# A nanobody against an RNA 2',3'-cyclic phosphodiesterase

The target, an RNA 2',3'-cyclic phosphodiesterase from Chloroflexota: MGEIRSFVAIELPAELKEELRQVQRTLSDGGIEDLVRWVKPAGMHLTLKFLGSVPANKIKSVEMAVAQASQGAGPFKIALRGLGCFPTPSRPNVIWVGVEGDLGPLAALQRGIEDSLAALGFAPERREYTPHLTLGRVGKQVDSRQRRRIGELTGTIRVDSLGEMQAREVSLIRSDLSPAGARYTRLAAIPLGGGE

The starting binder, a nanobody of 118 residues: EVQLVESGGGLVQPGGSLTLSCAASGFISRFDVMAWYRQAPGKKRELVAGVLKGGSTFYMDSVKGRFTISRDNAKNSVYLQMNSLRAEDTAVYYCAADDGSTDDMAYWGQGTLVTVSS

Predicted starting complex, target first:
Amino acid sequence: MGEIRSFVAIELPAELKEELRQVQRTLSDGGIEDLVRWVKPAGMHLTLKFLGSVPANKIKSVEMAVAQASQGAGPFKIALRGLGCFPTPSRPNVIWVGVEGDLGPLAALQRGIEDSLAALGFAPERREYTPHLTLGRVGKQVDSRQRRRIGELTGTIRVDSLGEMQAREVSLIRSDLSPAGARYTRLAAIPLGGGE
Amino acid sequence: EVQLVESGGGLVQPGGSLTLSCAASGFISRFDVMAWYRQAPGKKRELVAGVLKGGSTFYMDSVKGRFTISRDNAKNSVYLQMNSLRAEDTAVYYCAADDGSTDDMAYWGQGTLVTVSS
């Protein structure tokens, strides 16, 4: 009985993933392709909670806790817009597209999932939840000049609305390392409830 | 800020053995996965082996049965025991870890060279 690396996320429809891939291409064409580890479409999801390695015999309990939190949330709408960097544009480590729309319901769902999993012993994240779609991560060996160039490029590219989606469910997802990168398997699809 | 430092690389003959070590500047118990990668000249960096926080291990087919990864949280170290070495194992070997809060391999060492040559 081994361990399963897992996380809770809202998965994106294929059309939004294609829009994100086009943003990645625009950035790559700006001369930073080799400086960034680009996220593949399979890794494009709105993460709500990273769990890490979970004993396989506890996955059912995790699913039930997420279901309990999800039952109290109704479906909501989100939109993808904007381009940014973490921690700052002068020292980017992560390039991302922003999330807009029903952010109140999204934040409440994320907090509910944190609380339910804390009861199972998964430490809650103390920092404020900042929803985003990661496009890529800057290589560790990229020097300060090139990091600044990446931040400047992201600042010159305008990312208007890429589209909307209705969030109706959350997924419990398994992540496995492989020679080709991370491989993802959906362990459960957990519908949001109808609370009003 | 976490730093990973590899050691134990060197020159070895085919059929020989080496043990690589990776020491962390902080508690490795915070990392969900630690792994060894390698990069041969002119090749892409490739995953070799990994170990999860709870001790579960995985290996690429090319090294399975010859390499053993282990994790010692008390010593803040990860090891790669390499047996039955072959010329194609010649590479710079890197230790890597996730950041403990995302699915990303965020921390990397500087690498240690292993040369398998007669």

Structures and changes in binding alike were predicted for each variant, and none was measured. Residues are numbered sequentially along each chain, not by an antibody scheme.

The site lay mostly on strands of the target, which presented basic Arg5, Arg37 and Arg137, acidic Glu3, and the nonpolar surfaces of Phe50 and Leu177. All three binding loops of the starting nanobody took part. In CDR1, Asp32 paired with target Arg5, while CDR2 hydrogen-bonded to target Glu3. In CDR3, Asp98 also paired with Arg5, Asp103 rested against target Phe50, and Asp104 bridged target Arg37 and Arg137. Framework residues lay against the target from Leu177 to Pro179.

## Variant 1: Position 52

With leucine 52 changed to phenylalanine, the binder was predicted to bind much as before. In CDR2, Leu52 had rested against target Glu3 and Arg5, and the ring kept both contacts while reaching Ser53. Binder Met105 settled against target Leu177, but binder Gly54 and Gly55 lost their backbone hydrogen bonds to Glu3. Gains and losses may have cancelled, and the starting design remained the running best.

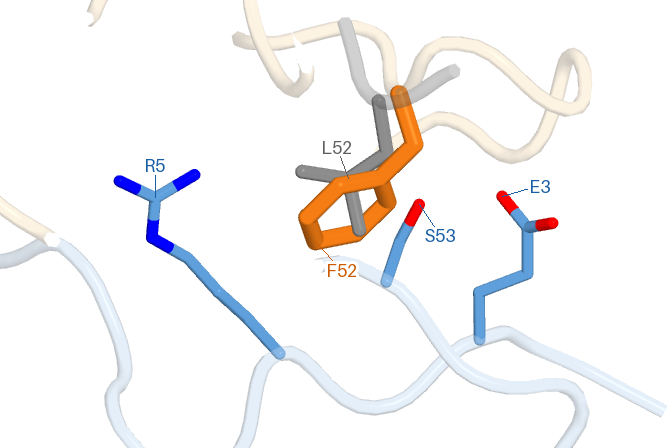
Leucine 52 (gray) to phenylalanine (orange), with target Glu3, Arg5 and Ser53 in blue. Each close-up shows one of several predicted models, with close polar atoms joined by dashes; the discussion ignores those that don't recur across predictions.

## Variant 2: Position 103

Changing aspartate 103 to arginine sharply lowered predicted binding. The aspartate had lain against target Phe50 and hydrogen-bonded to Ser175 and Tyr184. The variant could not be placed reliably, so its contacts were unknown, but a long cation plausibly suited this arginine-rich surface poorly. The edit was dropped.

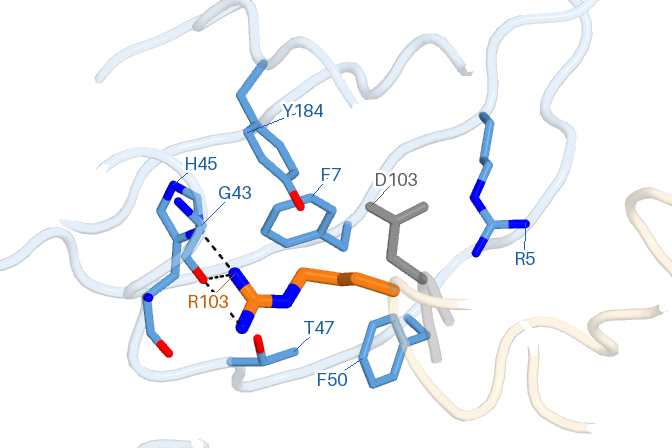
Aspartate 103 to arginine, with target residues including Arg5, His45, Phe50 and Tyr184.

## Variant 3: Position 105

Methionine 105 to leucine brought a gain in predicted affinity. This CDR3 methionine had only grazed target Leu177, whereas leucine packed against it, perhaps because a compact, branched chain fitted that nonpolar spot better. The gain came although binder Met60 lost its packing with target Pro179 and binder Asp103 its hydrogen bond to target Ser175. The variant became the running best.

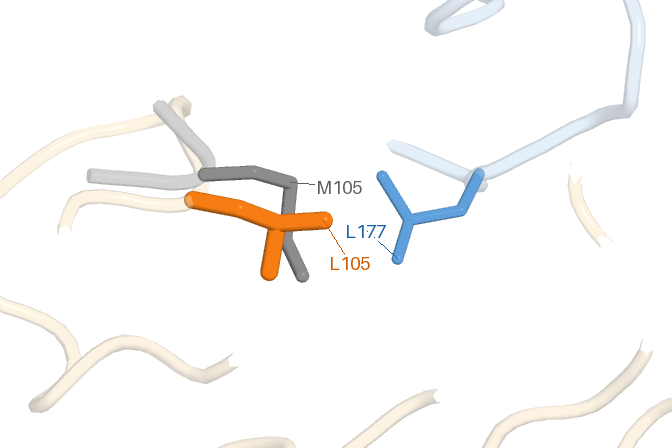
Methionine 105 to leucine, with target Leu177.

## Variant 4: Positions 102 and 103

The variant combining threonine 102 to arginine with aspartate 103 to glycine was a weaker predicted binder than the running best. Thr102 had made a backbone hydrogen bond to target Arg5. Arginine instead bonded to target Thr47 and the His45 backbone, and lay against Thr47 and Phe50.

Glycine gave up the aspartate's packing with Phe50 and its bond to target Tyr184, and binder Asp104 lost its salt bridge to target Arg37. The new contacts apparently did not repay these losses, and neither edit was kept.

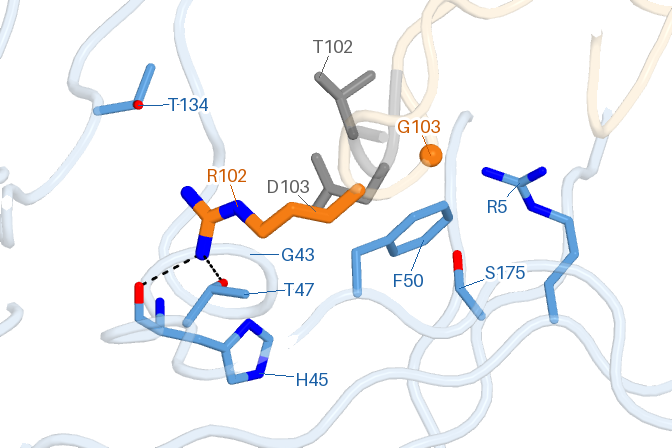
Threonine 102 to arginine and aspartate 103 to glycine, with target residues including Arg5, His45, Thr47 and Phe50.

## Variant 5: Position 100

Carrying glycine 100 to leucine, the binder formed a far weaker modelled interaction than the running best. The glycine had merely brushed target Phe50, and the variant had no dependable placement. CDR3 may have needed glycine's small size or backbone freedom here, and Gly100 stayed.

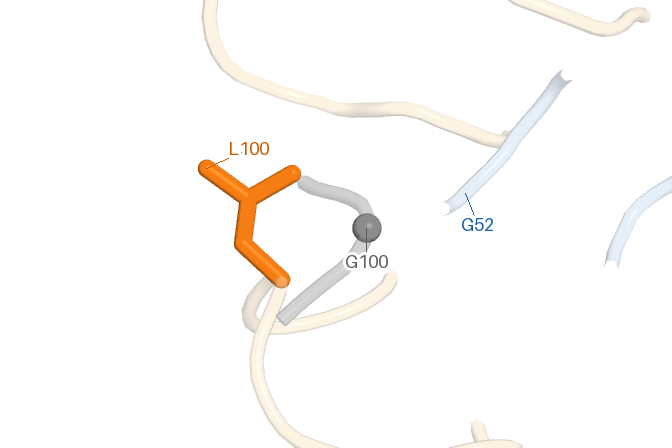
Glycine 100 to leucine, with target Gly52.

## Variant 6: Position 102

With threonine 102 changed to histidine, the binder was expected to bind about as well as the running best. The backbone hydrogen bond to target Arg5 survived, and the ring added packing against target Arg137. That extra contact brought no evident benefit, and threonine was retained.

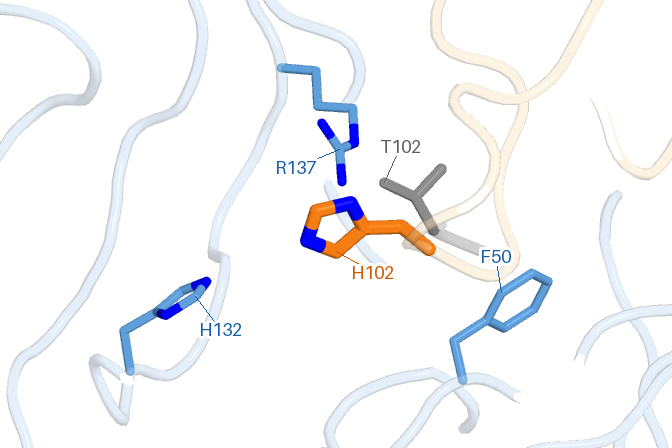
Threonine 102 to histidine, with target Phe50, His132 and Arg137.

## Variant 7: Positions 32 and 102

Introducing aspartate 32 to asparagine together with threonine 102 to serine lowered predicted binding. Asparagine still met target Gly52 and bonded to the Ser53 backbone, but lost the salt bridge to Arg5 and the other contacts with Ser53. Serine lacked threonine's backbone bond to Arg5, and binder Leu52 lost packing it had by then made with Ser53. Either edit could have cost affinity by loosening the hold on Arg5, and both were discarded.

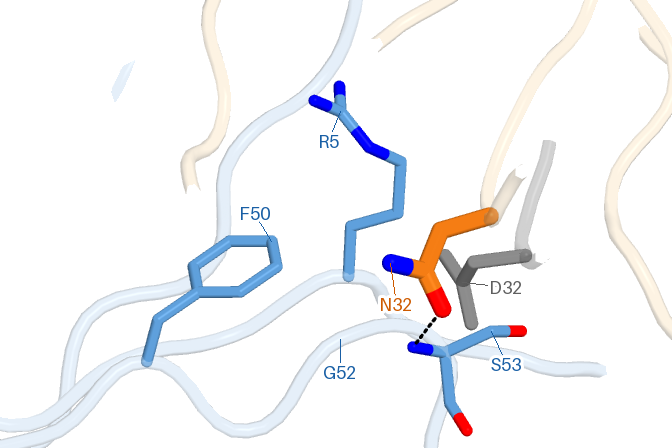
Aspartate 32 to asparagine, with target Arg5, Phe50, Gly52 and Ser53.

## Variant 8: Positions 56 and 102

The variant pairing serine 56 to lysine with threonine 102 to tryptophan was computed to be a much weaker binder than the running best. In CDR2, Ser56 had held target Glu3 through both backbone and side chain, while Thr102 had bonded to target Arg5. No trustworthy arrangement emerged for the variant. Lysine, despite its complementary charge, may have been too long to replace serine's close bonds, or tryptophan too bulky. Neither was carried forward.

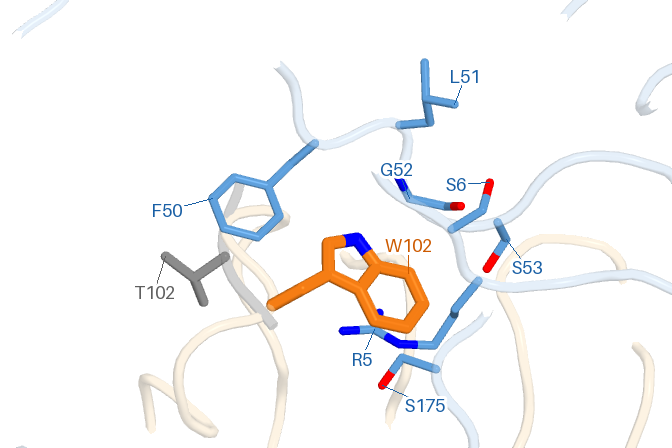
Threonine 102 to tryptophan, laid onto the earlier design's pose, with target residues including Arg5, Phe50 and Ser53.

## Variant 9: Positions 32 and 102

Aspartate 32 to alanine, combined with threonine 102 to tryptophan, brought a large loss in predicted affinity. Both original residues had engaged target Arg5, and Asp32 had also held Gly52 and Ser53. The new contacts could not be established, although alanine cannot form a salt bridge. Tryptophan had now appeared in two large losses, but never alone, so its share was uncertain. The running best stood.

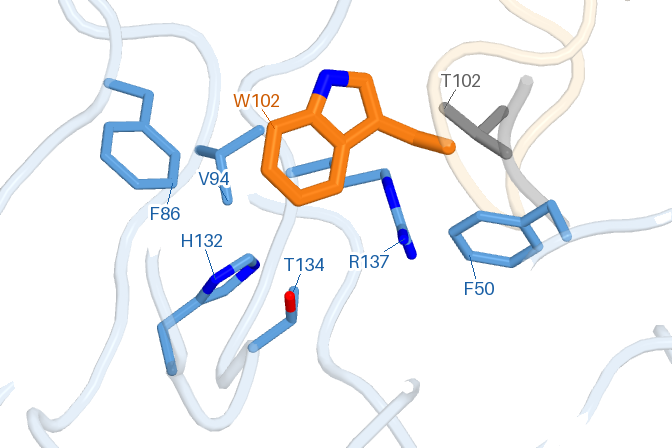
Threonine 102 to tryptophan, laid onto the earlier design's pose, with target residues including Phe50, His132 and Arg137.

## Variant 10: Positions 98 and 101

Carrying aspartate 98 to serine and serine 101 to threonine, the binder formed a stronger predicted interaction than the running best. Position 98 gave up its salt bridge to target Arg5, and position 101 stayed at the fringe of target Phe50. Binder Asp32 gained a backbone hydrogen bond to target Ser53, while binder Leu52 lost its packing there.

These contacts did not readily explain the gain, and neither edit could be credited alone. Both joined Leu105 in the running best.

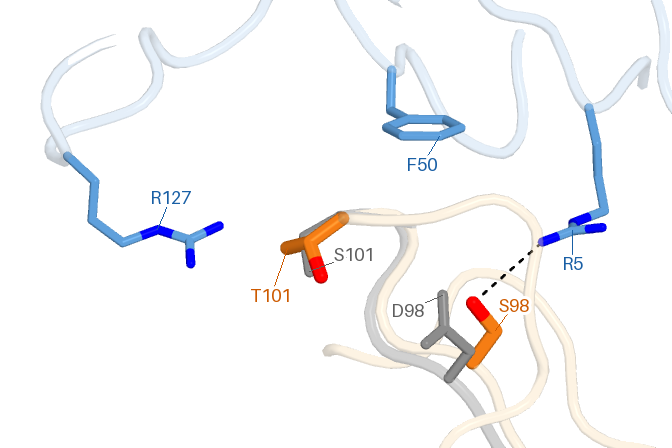
Aspartate 98 to serine and serine 101 to threonine, with target Arg5, Phe50 and Arg127.

## Variant 11: Positions 53 and 103

With lysine 53 changed to tyrosine and aspartate 103 to glutamate, the binder was predicted to bind less avidly. Position 53 hardly met the target in either form. Glutamate kept the contact with target Phe50 and the bond to Tyr184, adding packing with Tyr184 and a backbone bond to Arg5. However, it lacked the salt bridge to target Arg137 that Asp103 made in the running best. Binder Ser56 also lost most of its hold on target Glu3. Either loop could have been responsible, and the pair was set aside.

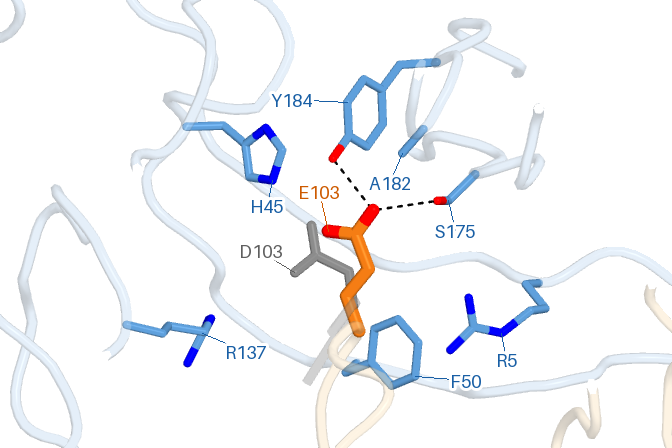
Aspartate 103 to glutamate, with target residues including Arg5, Phe50, Arg137 and Tyr184.

## Variant 12: Position 52

Changing leucine 52 to threonine greatly lowered modelled binding. Threonine hydrogen-bonded to target Glu3 and lay against Glu3 and Ser53, but no longer covered Arg5. Binder Asp103 gained a backbone bond to Arg5, while backbone bonds from binder Gly55 and Ser56 to Glu3, and from binder Asp32 to Ser53, disappeared. The position seemed to need a larger nonpolar group against the arginine, and the edit was rejected.

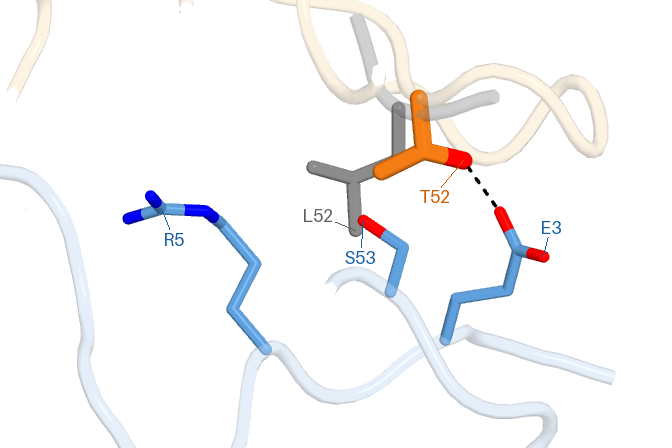
Leucine 52 to threonine, with target Glu3, Arg5 and Ser53.

## Variant 13: Positions 52 and 98

Leucine 52 to phenylalanine, together with serine 98 to glycine, gave a gain in computed affinity. The ring again added target Ser53 to the contacts with Glu3 and Arg5, while position 98 remained marginal. Binder Thr102 and Asp103 gained backbone bonds to Arg5, and binder Ser56 lost its bond to the Glu3 backbone.

Phenylalanine alone had made little difference in the starting design, so the gain may have come from glycine or from the ring's altered surroundings. Both edits entered the running best.

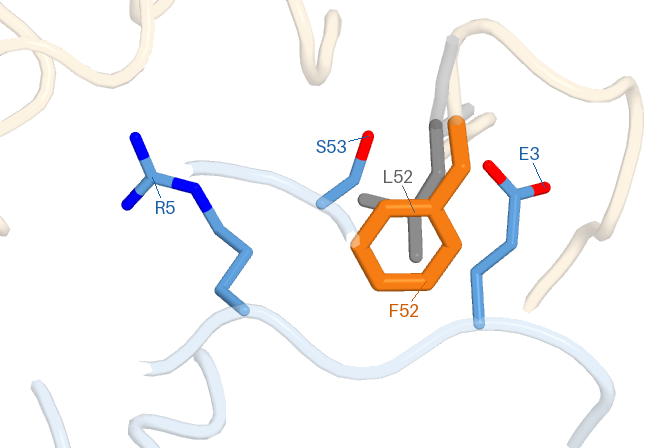
Leucine 52 to phenylalanine, with target Glu3, Arg5 and Ser53.

## Variant 14: Positions 32 and 99

The variant joining aspartate 32 to leucine with aspartate 99 to tyrosine was a far weaker predicted binder than the running best. Asp32 had held target Arg5, Gly52 and Ser53, whereas Asp99 had scarcely reached Arg5. The variant's position on the target was unresolved, but replacing two carboxylates near an arginine with bulky neutral groups was a plausible cause. Both aspartates stayed.

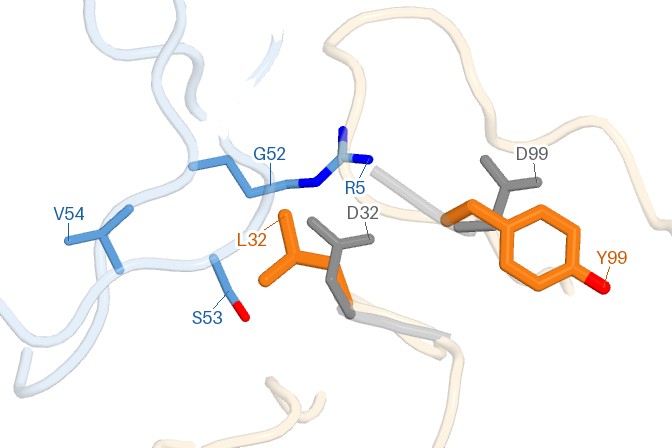
Aspartate 32 to leucine and aspartate 99 to tyrosine, laid onto the earlier design's pose, with target Arg5, Gly52, Ser53 and Val54.

## Variant 15: Positions 100 and 103

Carrying glycine 100 to tyrosine and aspartate 103 to glycine, the binder formed a much weaker modelled interaction than the running best. Gly100 had sat lightly beside target Arg5 and the stretch from Phe50 to Gly52, and Asp103 had engaged Arg5, Phe50 and Tyr184. No reliable complex emerged. Crowding at 100 and loss of the carboxylate at 103 each fitted earlier results, and neither edit was kept.

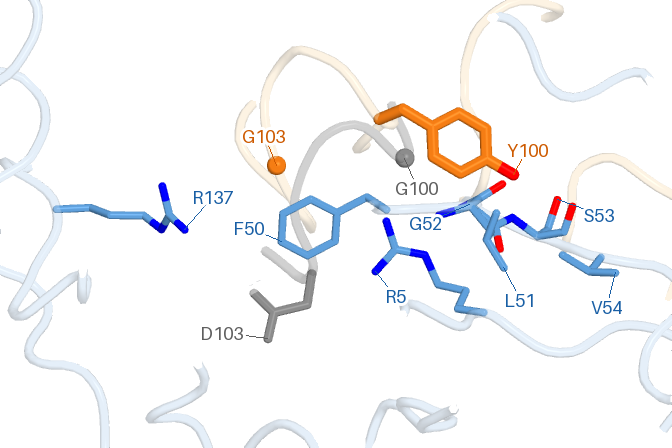
Glycine 100 to tyrosine and aspartate 103 to glycine, laid onto the earlier design's pose, with target residues including Arg5, Phe50, Gly52 and Arg137.

## The resulting design

The best design overall was variant 13: EVQLVESGGGLVQPGGSLTLSCAASGFISRFDVMAWYRQAPGKKRELVAGVFKGGSTFYMDSVKGRFTISRDNAKNSVYLQMNSLRAEDTAVYYCAAGDGTTDDLAYWGQGTLVTVSS

It differed from the start by Phe52, Gly98, Thr101 and Leu105. Its predicted binding was far better than the starting design's, and its interface was modelled with moderate confidence.

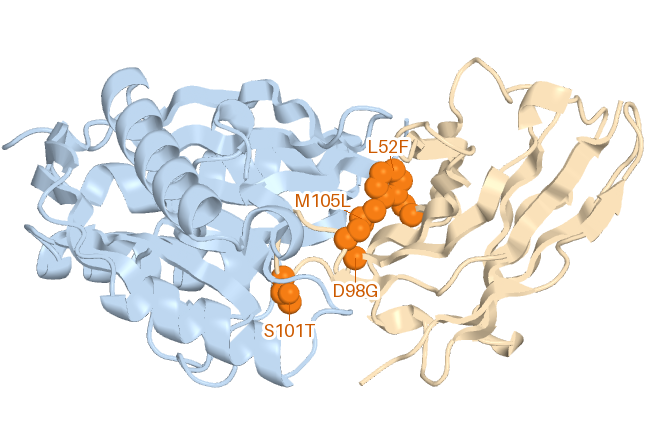
The final complex, with the target pale blue, the binder pale orange and the side chains that differ from the start as orange spheres.

## What the target wanted from a binder

The predictions favored aspartates at particular points on this basic surface: binder Asp32 at target Arg5 and Ser53, Asp103 at target Phe50 and Tyr184, and Asp104, which was never varied, at target Arg37 and Arg137. Not every salt bridge was needed, since both designs that put a small neutral residue at 98 improved, each alongside another edit.

They also favored a large nonpolar side chain at binder position 52 against target Arg5, and leucine at 105 against target Leu177. The best design kept small residues at 54 to 56 hydrogen-bonded to target Glu3, along with the untested packing of binder Val33, Leu47, Phe58 and Met60. Position 102 accepted threonine or histidine.

The clearest things to avoid in these predictions were arginine at 103, bulk at 100 and a small polar residue at 52. On the weaker evidence of paired edits, they also disfavored tryptophan at 102, lysine at 56, and the other replacements tried for Asp32 and Asp103.